# Antibody Fv candidates against a bacterial HMA domain

The binder covers a helix on one side of the target, the loops at either end of it and the edge of a neighbouring strand. This surface carries a pair of cysteines, a histidine, small glycine and alanine residues and, further along the helix, a glutamine and a lysine. The target is a heavy-metal-associated (HMA) domain-containing protein from Pseudomonadota, and the binder is an antibody Fv.

Target sequence: MQTYKIDNMTCGHCAGAVQKAILSVDPQATIKVDLGNREVSVETVAGAGPIADALRAAGYESRAL

Starting binder: VH: EVQLVQSGGGLVKPGGSLRLSCAASGITLSDYEMSWVRQAPGKGLEWVSVIATDGSTFYADSVKGRFTISRDNSKNTLYLQMNSLRAEDTAVYYCARAIYDNDKGYWFDYWGQGTLVTVSS VL: DIQMTQSPSSLSASVGDRVTITCRASQSIGYWLNWYQQKPGKAPKLLIYAADNLQSGVPSRFSGSGSETEFTLTISSLHPDDFATYYCQQGGGGSPDTFGQGTKVEIK

Predicted complex (target, then binder):
């Protein structure tokens, strides 16, 4: 499970957009959001690169932790 | 009892401005994400804007740059400032409280009564 | 963006009938599908959140089911108060929030 820090994921609306972006890469991904820490943890067969690219395309810069 | 009471609608010409108000009782607005959702006559529902608990704001592309969501915590009131209004902005506008849960998602559990905005020459 | 398609667009039913409304998402949204009821001239009212969770104060004749791309709202025995338009809404798989086009339930 890979965790990403997303500094502009500040609300439930944002968390929804983040999840949508991840599912567009891997519809089978398991996603856990920690809104308080601005983090998302992803269990996926996709690489971290494609996940980060989809998040960036949705407006959510990320860094792998 | 939670109530969201709206005001401020009306008829306005294209290019004009209006400010909608949504006064809350039974909750403190700053503890919740608050949204505006609109419904064009005979049409479905369309999300417009949200203000987060930390004051961050987000907008649908169709209104970005023209509409501004805000709140006044001392009056427990949510606002939508609408500028450069167009005919396609004609709708009933609802304010709504949003709830987010990590496991269950995001939904609107309380709604104001709606305010009609008509943009017409 | 995720497209939400409801079927049917409208239906006629009698008091006591079992009514079923379907909502389909253009891609998987997990369980994150909400249902609202709207009567003419009134605001929407939340019925069901996260596919099958009944909102407090909503009668138990309403139920929801489904996951991923296909979801169902069921009214087990229609009451006069249930003649309204029903909307689904995806509530977690993306932004902006996307509503279905609505299903109008009319008296037969």
């Amino acid at each position: 499970m890979q965790t990403y820090k997303i500094d502009n994921m500040t609300c439930g609306h944002c968390a929804g957009a983040v999840q949508k972006a991840i599912l567009s890469v891997d519809p089978q991904a398991t996603i856990k959001v920690d809104l308080g820490n601005r983090e998302v943890s992803v269990e996926t067969v996709a690489g971290a690169g494609p996940i980060a690219d989809a998040l960036r395309a949705a407006g959510y810069e990320s860094r792998a932790l | 009892e939670v109530q969201l009471v709206q005001s401020g609608g009306g008829l306005v010409k294209p290019g004009g401005s209006l400010r909608l108000s949504c006064a809350a009782s039974g909750i403190t607005l700053s503890d919740y994400e608050m949204s505006w959702v609109r419904q064009a006559p005979g049409k479905g529902l369309e999300w417009v804007s949200v203000i987060a608990t930390d004051g961050s704001t987000f907008y649908a592309d169709s209104v970005k740059g023209r509409f501004t969501i805000s709140r006044d915590n001392s009056k427990n009131t949510l606002y939508l400032q609408m500028n450069s209004l167009r005919a396609e902005d004609t709708a009933v506008y609802y304010c709504a409280r949003a709830i987010y849960d990590n496991d269950k998602g995001y939904w609107f559990d309380y709604w104001g009564q709606g305010t009609l905005v008509t943009v017409s020459s | 963006d995720i497209q939400m398609t409801q079927s049917p667009s409208s239906l006629s039913a009698s008091v006591g009938d079992r009514v079923t409304i379907t909502c389909r998402a253009s891609q998987s949204i997990g369980y994150w599908l909400n249902w609202y009821q709207q009567k003419p001239g009134k605001a929407p009212k939340l019925l069901i959140y996260a596919a099958d969770n009944l909102q407090s104060g909503v009668p138990s004749r309403f139920s929801g089911s489904g996951s991923e791309t296909e979801f169902t709202l069921t009214i087990s025995s229609l009451h006069p108060d249930d003649f309204a338009t029903y909307y689904c809404q995806q509530g977690g798989g993306g932004s902006p929030d996307t509503f279905g086009q609505g299903t109008k339930v009319e008296i037969k």

All structures and binding changes here are a computational model's predictions rather than observations. Binder residues carry H: for the heavy chain or L: for the light chain, and unprefixed residues belong to the target. Numbering is sequential along each chain, not by an antibody scheme. Each candidate is built on and compared with the parent sequence, the best design up to that point.

## 1. Position H:100

Swapping H:tyrosine 100 to glutamate in CDR-H3 greatly reduces predicted binding, and the parent sequence stays. The tyrosine lies against Gly12, Ala15 and Leu35, whereas the glutamate candidate cannot be placed reliably on the target. A broad ring probably suits this nonpolar patch, which offers a carboxylate nothing in return for shedding its water.

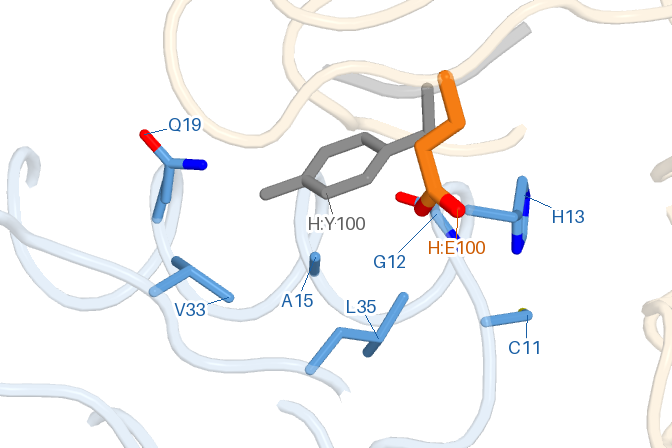
H:tyrosine 100 to glutamate, overlaid on the parent's pose near Gly12, Ala15 and Leu35, with the old side chain gray, the new one orange and target residues blue. In every panel, a dashed line is a polar contact in that particular model; the text counts only contacts that most of the models share.

## 2. Position H:102

With H:asparagine 102 to aspartate, also in CDR-H3, the candidate outperforms in silico and becomes the parent sequence. The asparagine only grazes Val33. The aspartate rests against Val33 and Asp34 and hydrogen-bonds to the Leu35 backbone. Carboxylates are good acceptors for backbone NH groups, which may outweigh the repulsion from nearby Asp34.

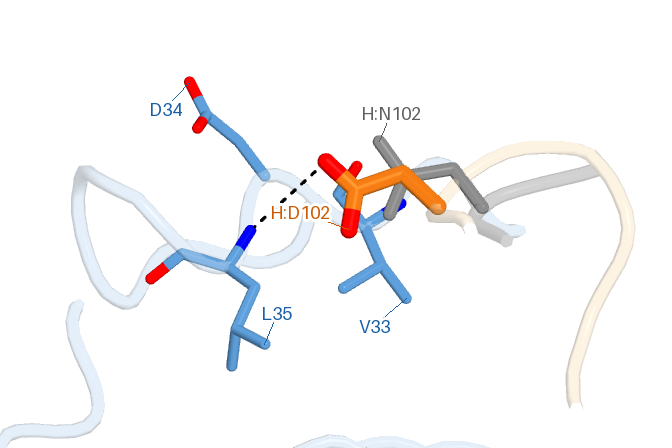
H:asparagine 102 to aspartate beside Val33, Asp34 and Leu35.

## 3. Positions H:52, H:56 and L:96

This candidate combines H:alanine 52 to aspartate, H:serine 56 to glycine and L:proline 96 to tyrosine. It is less likely to bind, by the model, and is dropped. In CDR-H2, H:52 still touches Cys11, H:56 has no stable contact either way, and H:Asp54 loses its hydrogen bond to Thr10. The new CDR-L3 tyrosine just brushes His13. This result alone cannot single out a swap.

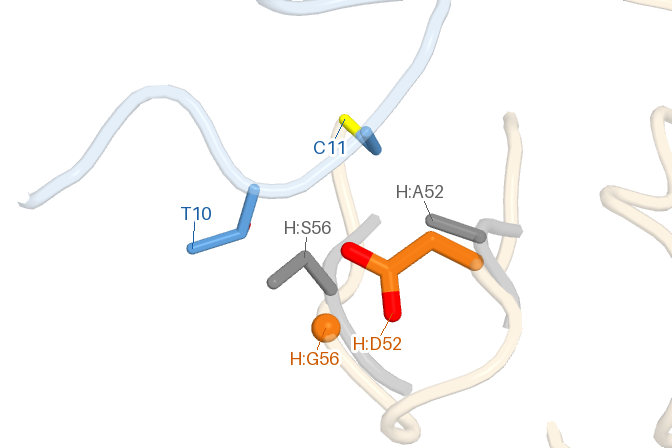
H:alanine 52 to aspartate and H:serine 56 to glycine near Thr10 and Cys11.

## 4. Position H:52

On its own, H:alanine 52 to aspartate has a negative predicted effect and is not kept. Both side chains sit against Cys11, so the contacts do not explain the difference. A small methyl group plausibly suits this cysteine better than a partly buried charge does.

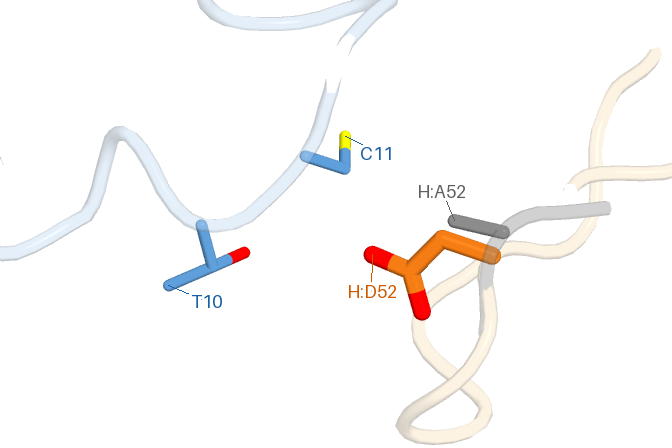
H:alanine 52 to aspartate next to Thr10 and Cys11.

## 5. Position L:96

The single swap L:proline 96 to tyrosine is expected to enhance affinity and joins the parent sequence. Neither residue holds a lasting target contact, but the backbone of L:Ile29 in CDR-L1 gains a hydrogen bond to Gln19. The benefit may be indirect, since removing proline's backbone constraint could let CDR-L3 and its neighbours settle differently.

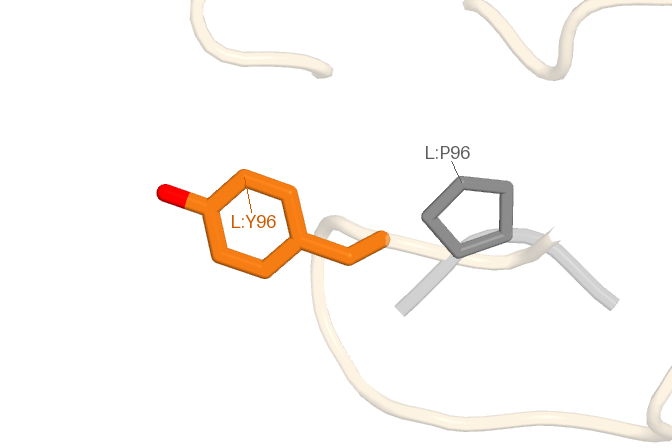
L:proline 96 to tyrosine, with no target residue close enough to be drawn.

## 6. Position H:52

On the updated parent, H:alanine 52 to aspartate sharply reduces predicted binding and is discarded. The Cys11 contact persists and L:Tyr96 now meets His13, but CDR-L1 loosens: L:Gln27 loses its hydrogen bond to the Lys20 backbone, L:Ser28 leaves Pro27, and L:Ile29 loses its bond to Gln19. A charge beside Cys11 may disturb how the whole Fv sits.

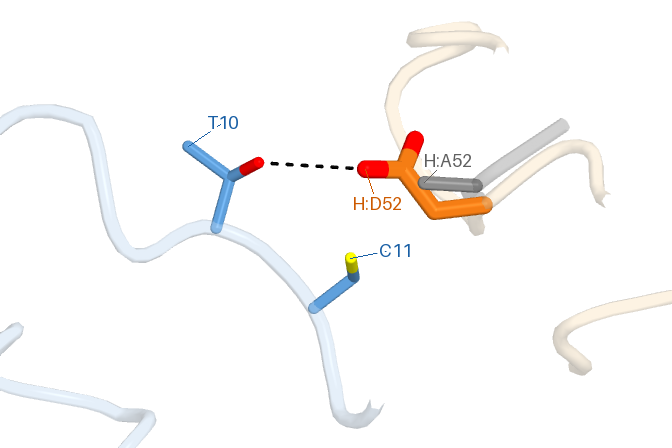
H:alanine 52 to aspartate, shown with Thr10 and Cys11.

## 7. Positions H:58, L:29 and L:93

Together, H:phenylalanine 58 to leucine, L:isoleucine 29 to leucine and L:glycine 93 to tryptophan underperform badly in silico, so none is kept. The pose shifts. H:58 trades Cys11 and Cys14 for His13, and L:29 loses its bond to Gln19. L:Gly93 skims His13, Gly16, Ala17 and Lys20, while the tryptophan lands on Leu23 instead. Contacts with Ala15 and Lys20 are lost elsewhere. Too much bulk against the helix is one possible cause.

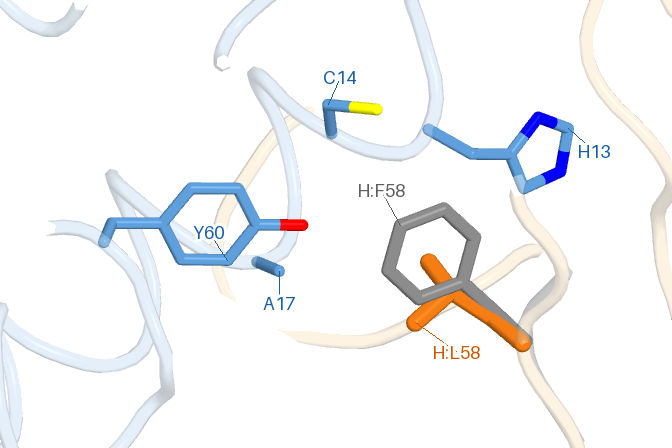
H:phenylalanine 58 to leucine near His13, Cys14 and Ala17, with the old binder overlaid on the new pose.

## 8. Position L:29

Predicted binding is reduced by L:isoleucine 29 to leucine alone, and the parent sequence stands. The backbone hydrogen bond to Gln19 disappears, leaving glancing contacts with Gln19 and Leu23. The two side chains are the same size, so isoleucine's branch near the backbone may be what holds CDR-L1 in a useful shape.

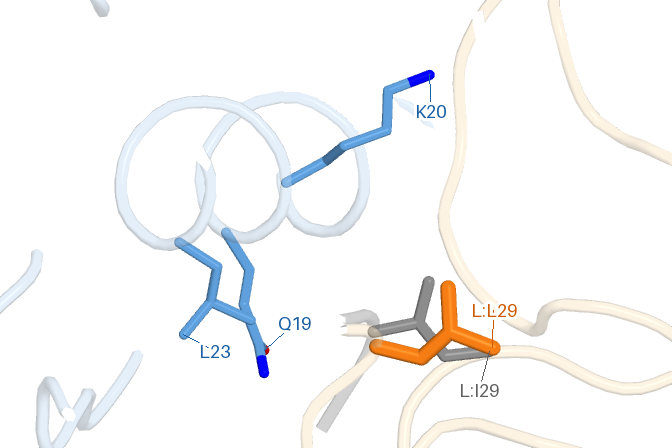
L:isoleucine 29 to leucine near Gln19, Lys20 and Leu23.

## 9. Positions H:52, H:54 and H:58

Here CDR-H2 takes H:alanine 52 to isoleucine, H:aspartate 54 to glutamate and H:phenylalanine 58 to leucine. The predicted effect is strongly negative, and the candidate is set aside. The original residues cover Cys11 and Cys14 and lightly touch Thr10, but no trustworthy pose emerges for their replacements. Reshaping so much of the surface facing the cysteines may spoil the fit.

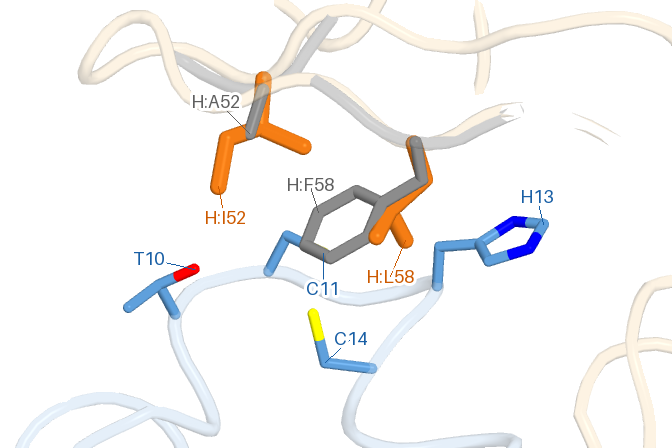
H:phenylalanine 58 to leucine and H:alanine 52 to isoleucine, overlaid on the parent's pose around Thr10, Cys11, His13 and Cys14.

## 10. Positions L:28, L:93 and L:97

The swaps L:serine 28 to isoleucine, L:glycine 93 to phenylalanine and L:aspartate 97 to lysine make the candidate far less likely to bind, by the model. The parent sequence is retained. In the parent, L:Ser28 rests on Pro27, L:Gly93 runs close along the helix and L:Asp97 has no regular target partner. The candidate's pose is too uncertain to read. A ring at L:93 may again crowd the helix, though that swap is not isolated.

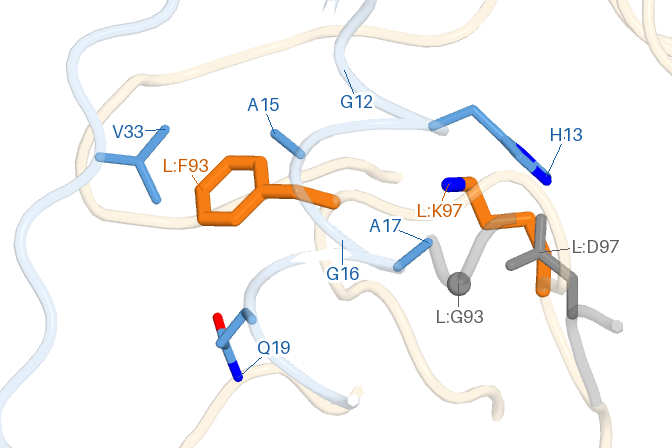
L:glycine 93 to phenylalanine and L:aspartate 97 to lysine, overlaid on the parent's pose near His13, Gly16, Ala17 and Gln19.

## 11. Position L:52

In CDR-L2, L:aspartate 52 to serine is expected to reduce affinity and is not adopted. Neither residue engages the target, so any effect is presumably indirect. L:Asp1 gains a salt bridge to Lys20 and L:Tyr96 meets His13, while L:Ile2 and L:Gln27 let go of Lys20 and L:Ser28 leaves Pro27.

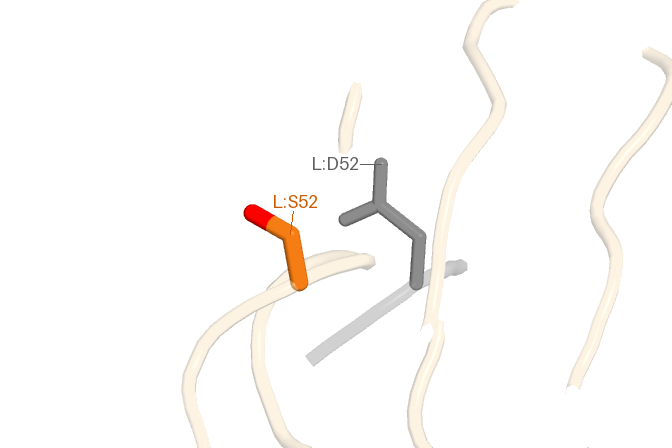
L:aspartate 52 to serine, with no target residue within drawing range.

## 12. Positions H:102, L:91 and L:94

A candidate with H:aspartate 102 to arginine, L:glycine 91 to leucine and L:glycine 94 to serine underperforms by a wide margin in silico and goes no further. Arginine keeps the Val33 contact and removes the like-charge pairing with Asp34, but gives up the bond to the Leu35 backbone. L:Leu91 presses on Gly16, L:94 loses its backbone bond to His13, and CDR-L1 loses bonds to Gln19 and Lys20. A new H:Asp54 salt bridge to Arg38 and an H:Ser56 bond to Thr10 apparently do not compensate.

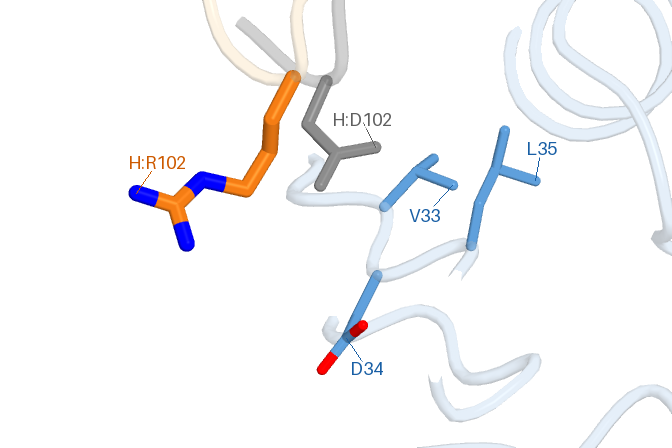
H:aspartate 102 to arginine beside Val33, Asp34 and Leu35.

## 13. Position H:58

Taken alone, H:phenylalanine 58 to leucine has a large negative predicted effect, and phenylalanine stays. Its ring covers Cys11 and Cys14, whereas leucine leans on His13. H:Glu33 loses its bond to the His13 backbone and CDR-L1 its bonds to Gln19 and Lys20, although CDR-H2 gains links to Thr10 and Arg38. Aromatic faces pair well with sulfur, which may be why hydrophobicity alone falls short. This swap could account for much of the decline in candidates 7 and 9.

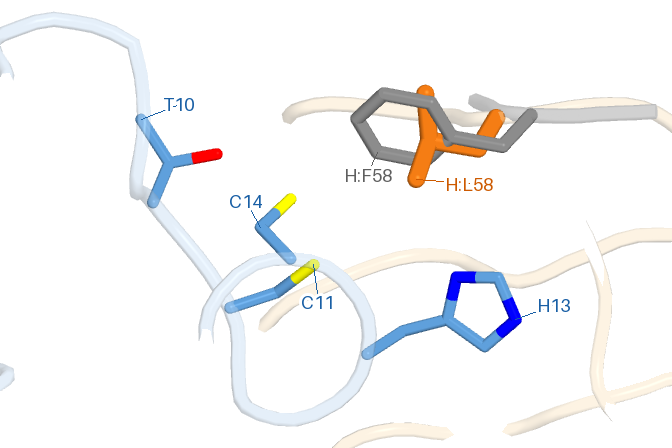
H:phenylalanine 58 to leucine near Cys11, His13 and Cys14.

## 14. Positions H:56, L:51 and L:52

With H:serine 56 to glycine, L:alanine 51 to isoleucine and L:aspartate 52 to serine, predicted binding is improved, and all three enter the parent sequence. H:56 gives up a faint touch on Thr10, and neither CDR-L2 position has a stable target contact before or after. The contacts leave the gain unexplained. The L:52 swap was unfavorable alone, so its effect is either outweighed or altered here.

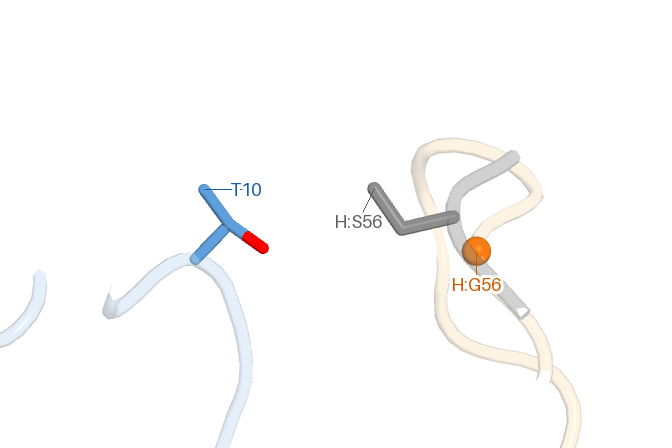
H:serine 56 to glycine near Thr10.

## 15. Positions H:56, L:32 and L:52

Making H:glycine 56 to serine, L:tryptophan 32 to leucine and L:serine 52 to aspartate gives a positive predicted effect and a new parent sequence. Two swaps are reversions: H:Ser56 brushes Thr10 again, and L:Asp52 stays clear of the target. In CDR-L1, the tryptophan lies over Ala15, Gly16 and Gln19, while leucine sits against Gln19 and Lys20. L:Ile29 loses its backbone bond to Gln19. Leucine may fit the nonpolar stems of these long side chains well, but the reversions could also contribute.

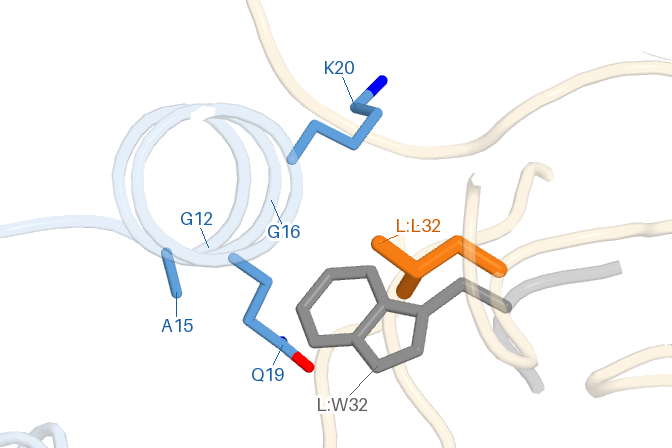
L:tryptophan 32 to leucine alongside Ala15, Gly16, Gln19 and Lys20.

## 16. Position L:29

In this background, L:isoleucine 29 to leucine leaves the candidate less likely to bind, by the model, and isoleucine is kept. Isoleucine now rests on Lys20, whereas leucine only skims Leu23, and L:Leu32 loses Lys20 too. As in candidate 8, the side chain's shape seems to help position the loop.

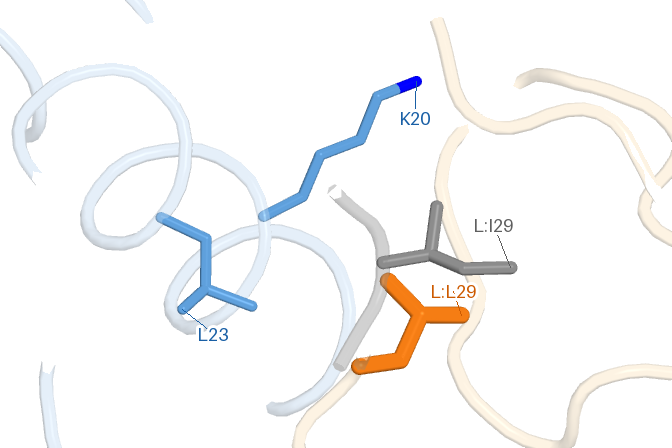
L:isoleucine 29 to leucine near Lys20 and Leu23.

## 17. Positions H:33, H:100 and H:106

The combination of H:glutamate 33 to lysine, H:tyrosine 100 to glycine and H:tyrosine 106 to leucine is expected to reduce affinity severely and is rejected. In the parent, H:Glu33 of CDR-H1 touches Cys11 and hydrogen-bonds to the backbone of Gly12 and His13. H:Tyr100 covers Gly12, Ala15 and Leu35, and H:Tyr106 covers Gly12 and His13. The candidate finds no dependable pose, probably because both the acceptor and the rings around the start of the helix are gone.

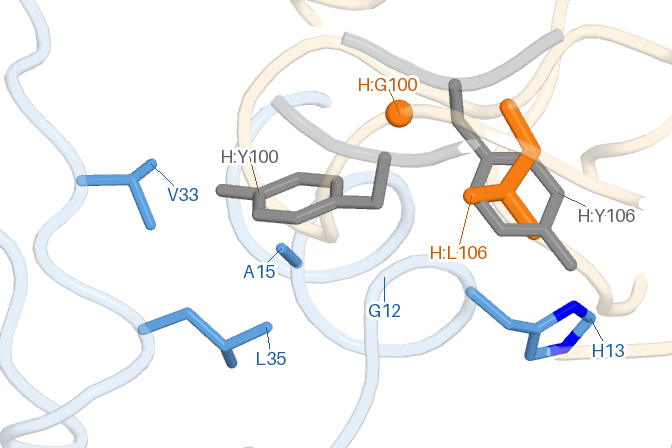
H:tyrosine 100 to glycine and H:tyrosine 106 to leucine, overlaid on the parent's pose near Gly12, His13, Ala15 and Leu35.

## 18. Positions H:102, L:30 and L:96

Predicted binding falls steeply with H:aspartate 102 to glycine, L:glycine 30 to glutamate and L:tyrosine 96 to glycine, leaving the parent sequence in place. H:Gly102 loses the Leu35 bond and scarcely reaches Val33. L:Glu30 adds only light touches around Leu23, and L:96 remains marginal to the interface. L:Ile29 leaves Lys20, and L:Gly94 loses its bond to His13. Removing two residues that were each favorable alone probably contributes.

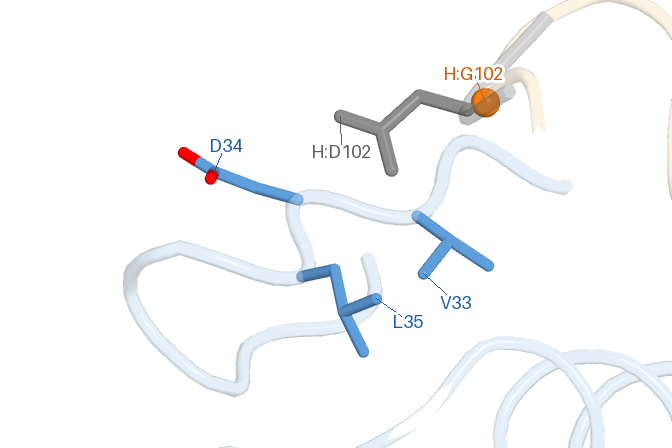
H:aspartate 102 to glycine beside Val33, Asp34 and Leu35.

## The final design

Candidate 15 is the best overall and is far more likely to bind than the start, by the model, with a confidently predicted interface. It carries H:asparagine 102 to aspartate, L:tryptophan 32 to leucine, L:alanine 51 to isoleucine and L:proline 96 to tyrosine.

Final sequence: VH: EVQLVQSGGGLVKPGGSLRLSCAASGITLSDYEMSWVRQAPGKGLEWVSVIATDGSTFYADSVKGRFTISRDNSKNTLYLQMNSLRAEDTAVYYCARAIYDDDKGYWFDYWGQGTLVTVSS VL: DIQMTQSPSSLSASVGDRVTITCRASQSIGYLLNWYQQKPGKAPKLLIYAIDNLQSGVPSRFSGSGSETEFTLTISSLHPDDFATYYCQQGGGGSYDTFGQGTKVEIK

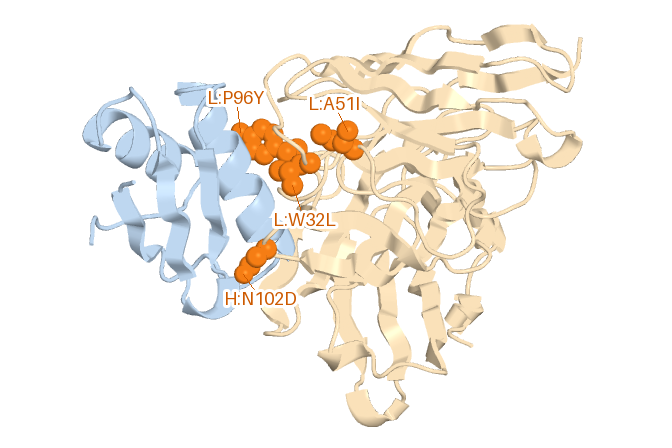
The final complex, with the target pale blue, the binder pale orange and the side chains that differ from the start as orange spheres.

## What this target wants from a binder

Around the cysteines and the start of the helix, the predictions favor aromatic cover: H:Phe58 over Cys11 and Cys14, and H:Tyr100 over Gly12, Ala15 and Leu35. H:Tyr106 and H:Trp47 add rings against His13, and H:52 does best as a small, neutral alanine. Carboxylates appear useful where they meet target backbone, as H:Glu33 does at Gly12 and His13 and H:Asp102 does at Leu35.

Along the helix, the favored design keeps L:Gly91 to L:Gly94, whose backbone hydrogen-bonds to His13 and Lys20, and sets aliphatic L:Ile29 and L:Leu32 against Lys20. Tyrosine is preferred to proline at L:96, apparently for an indirect reason.

The predictions argue against an acidic residue at H:52 or H:100, leucine at H:58 or L:29, and serine at L:52 on its own. They also disfavor enlarging the CDR-L3 glycines or replacing H:Glu33, H:Asp102 or H:Tyr106, though that evidence comes only from combined swaps.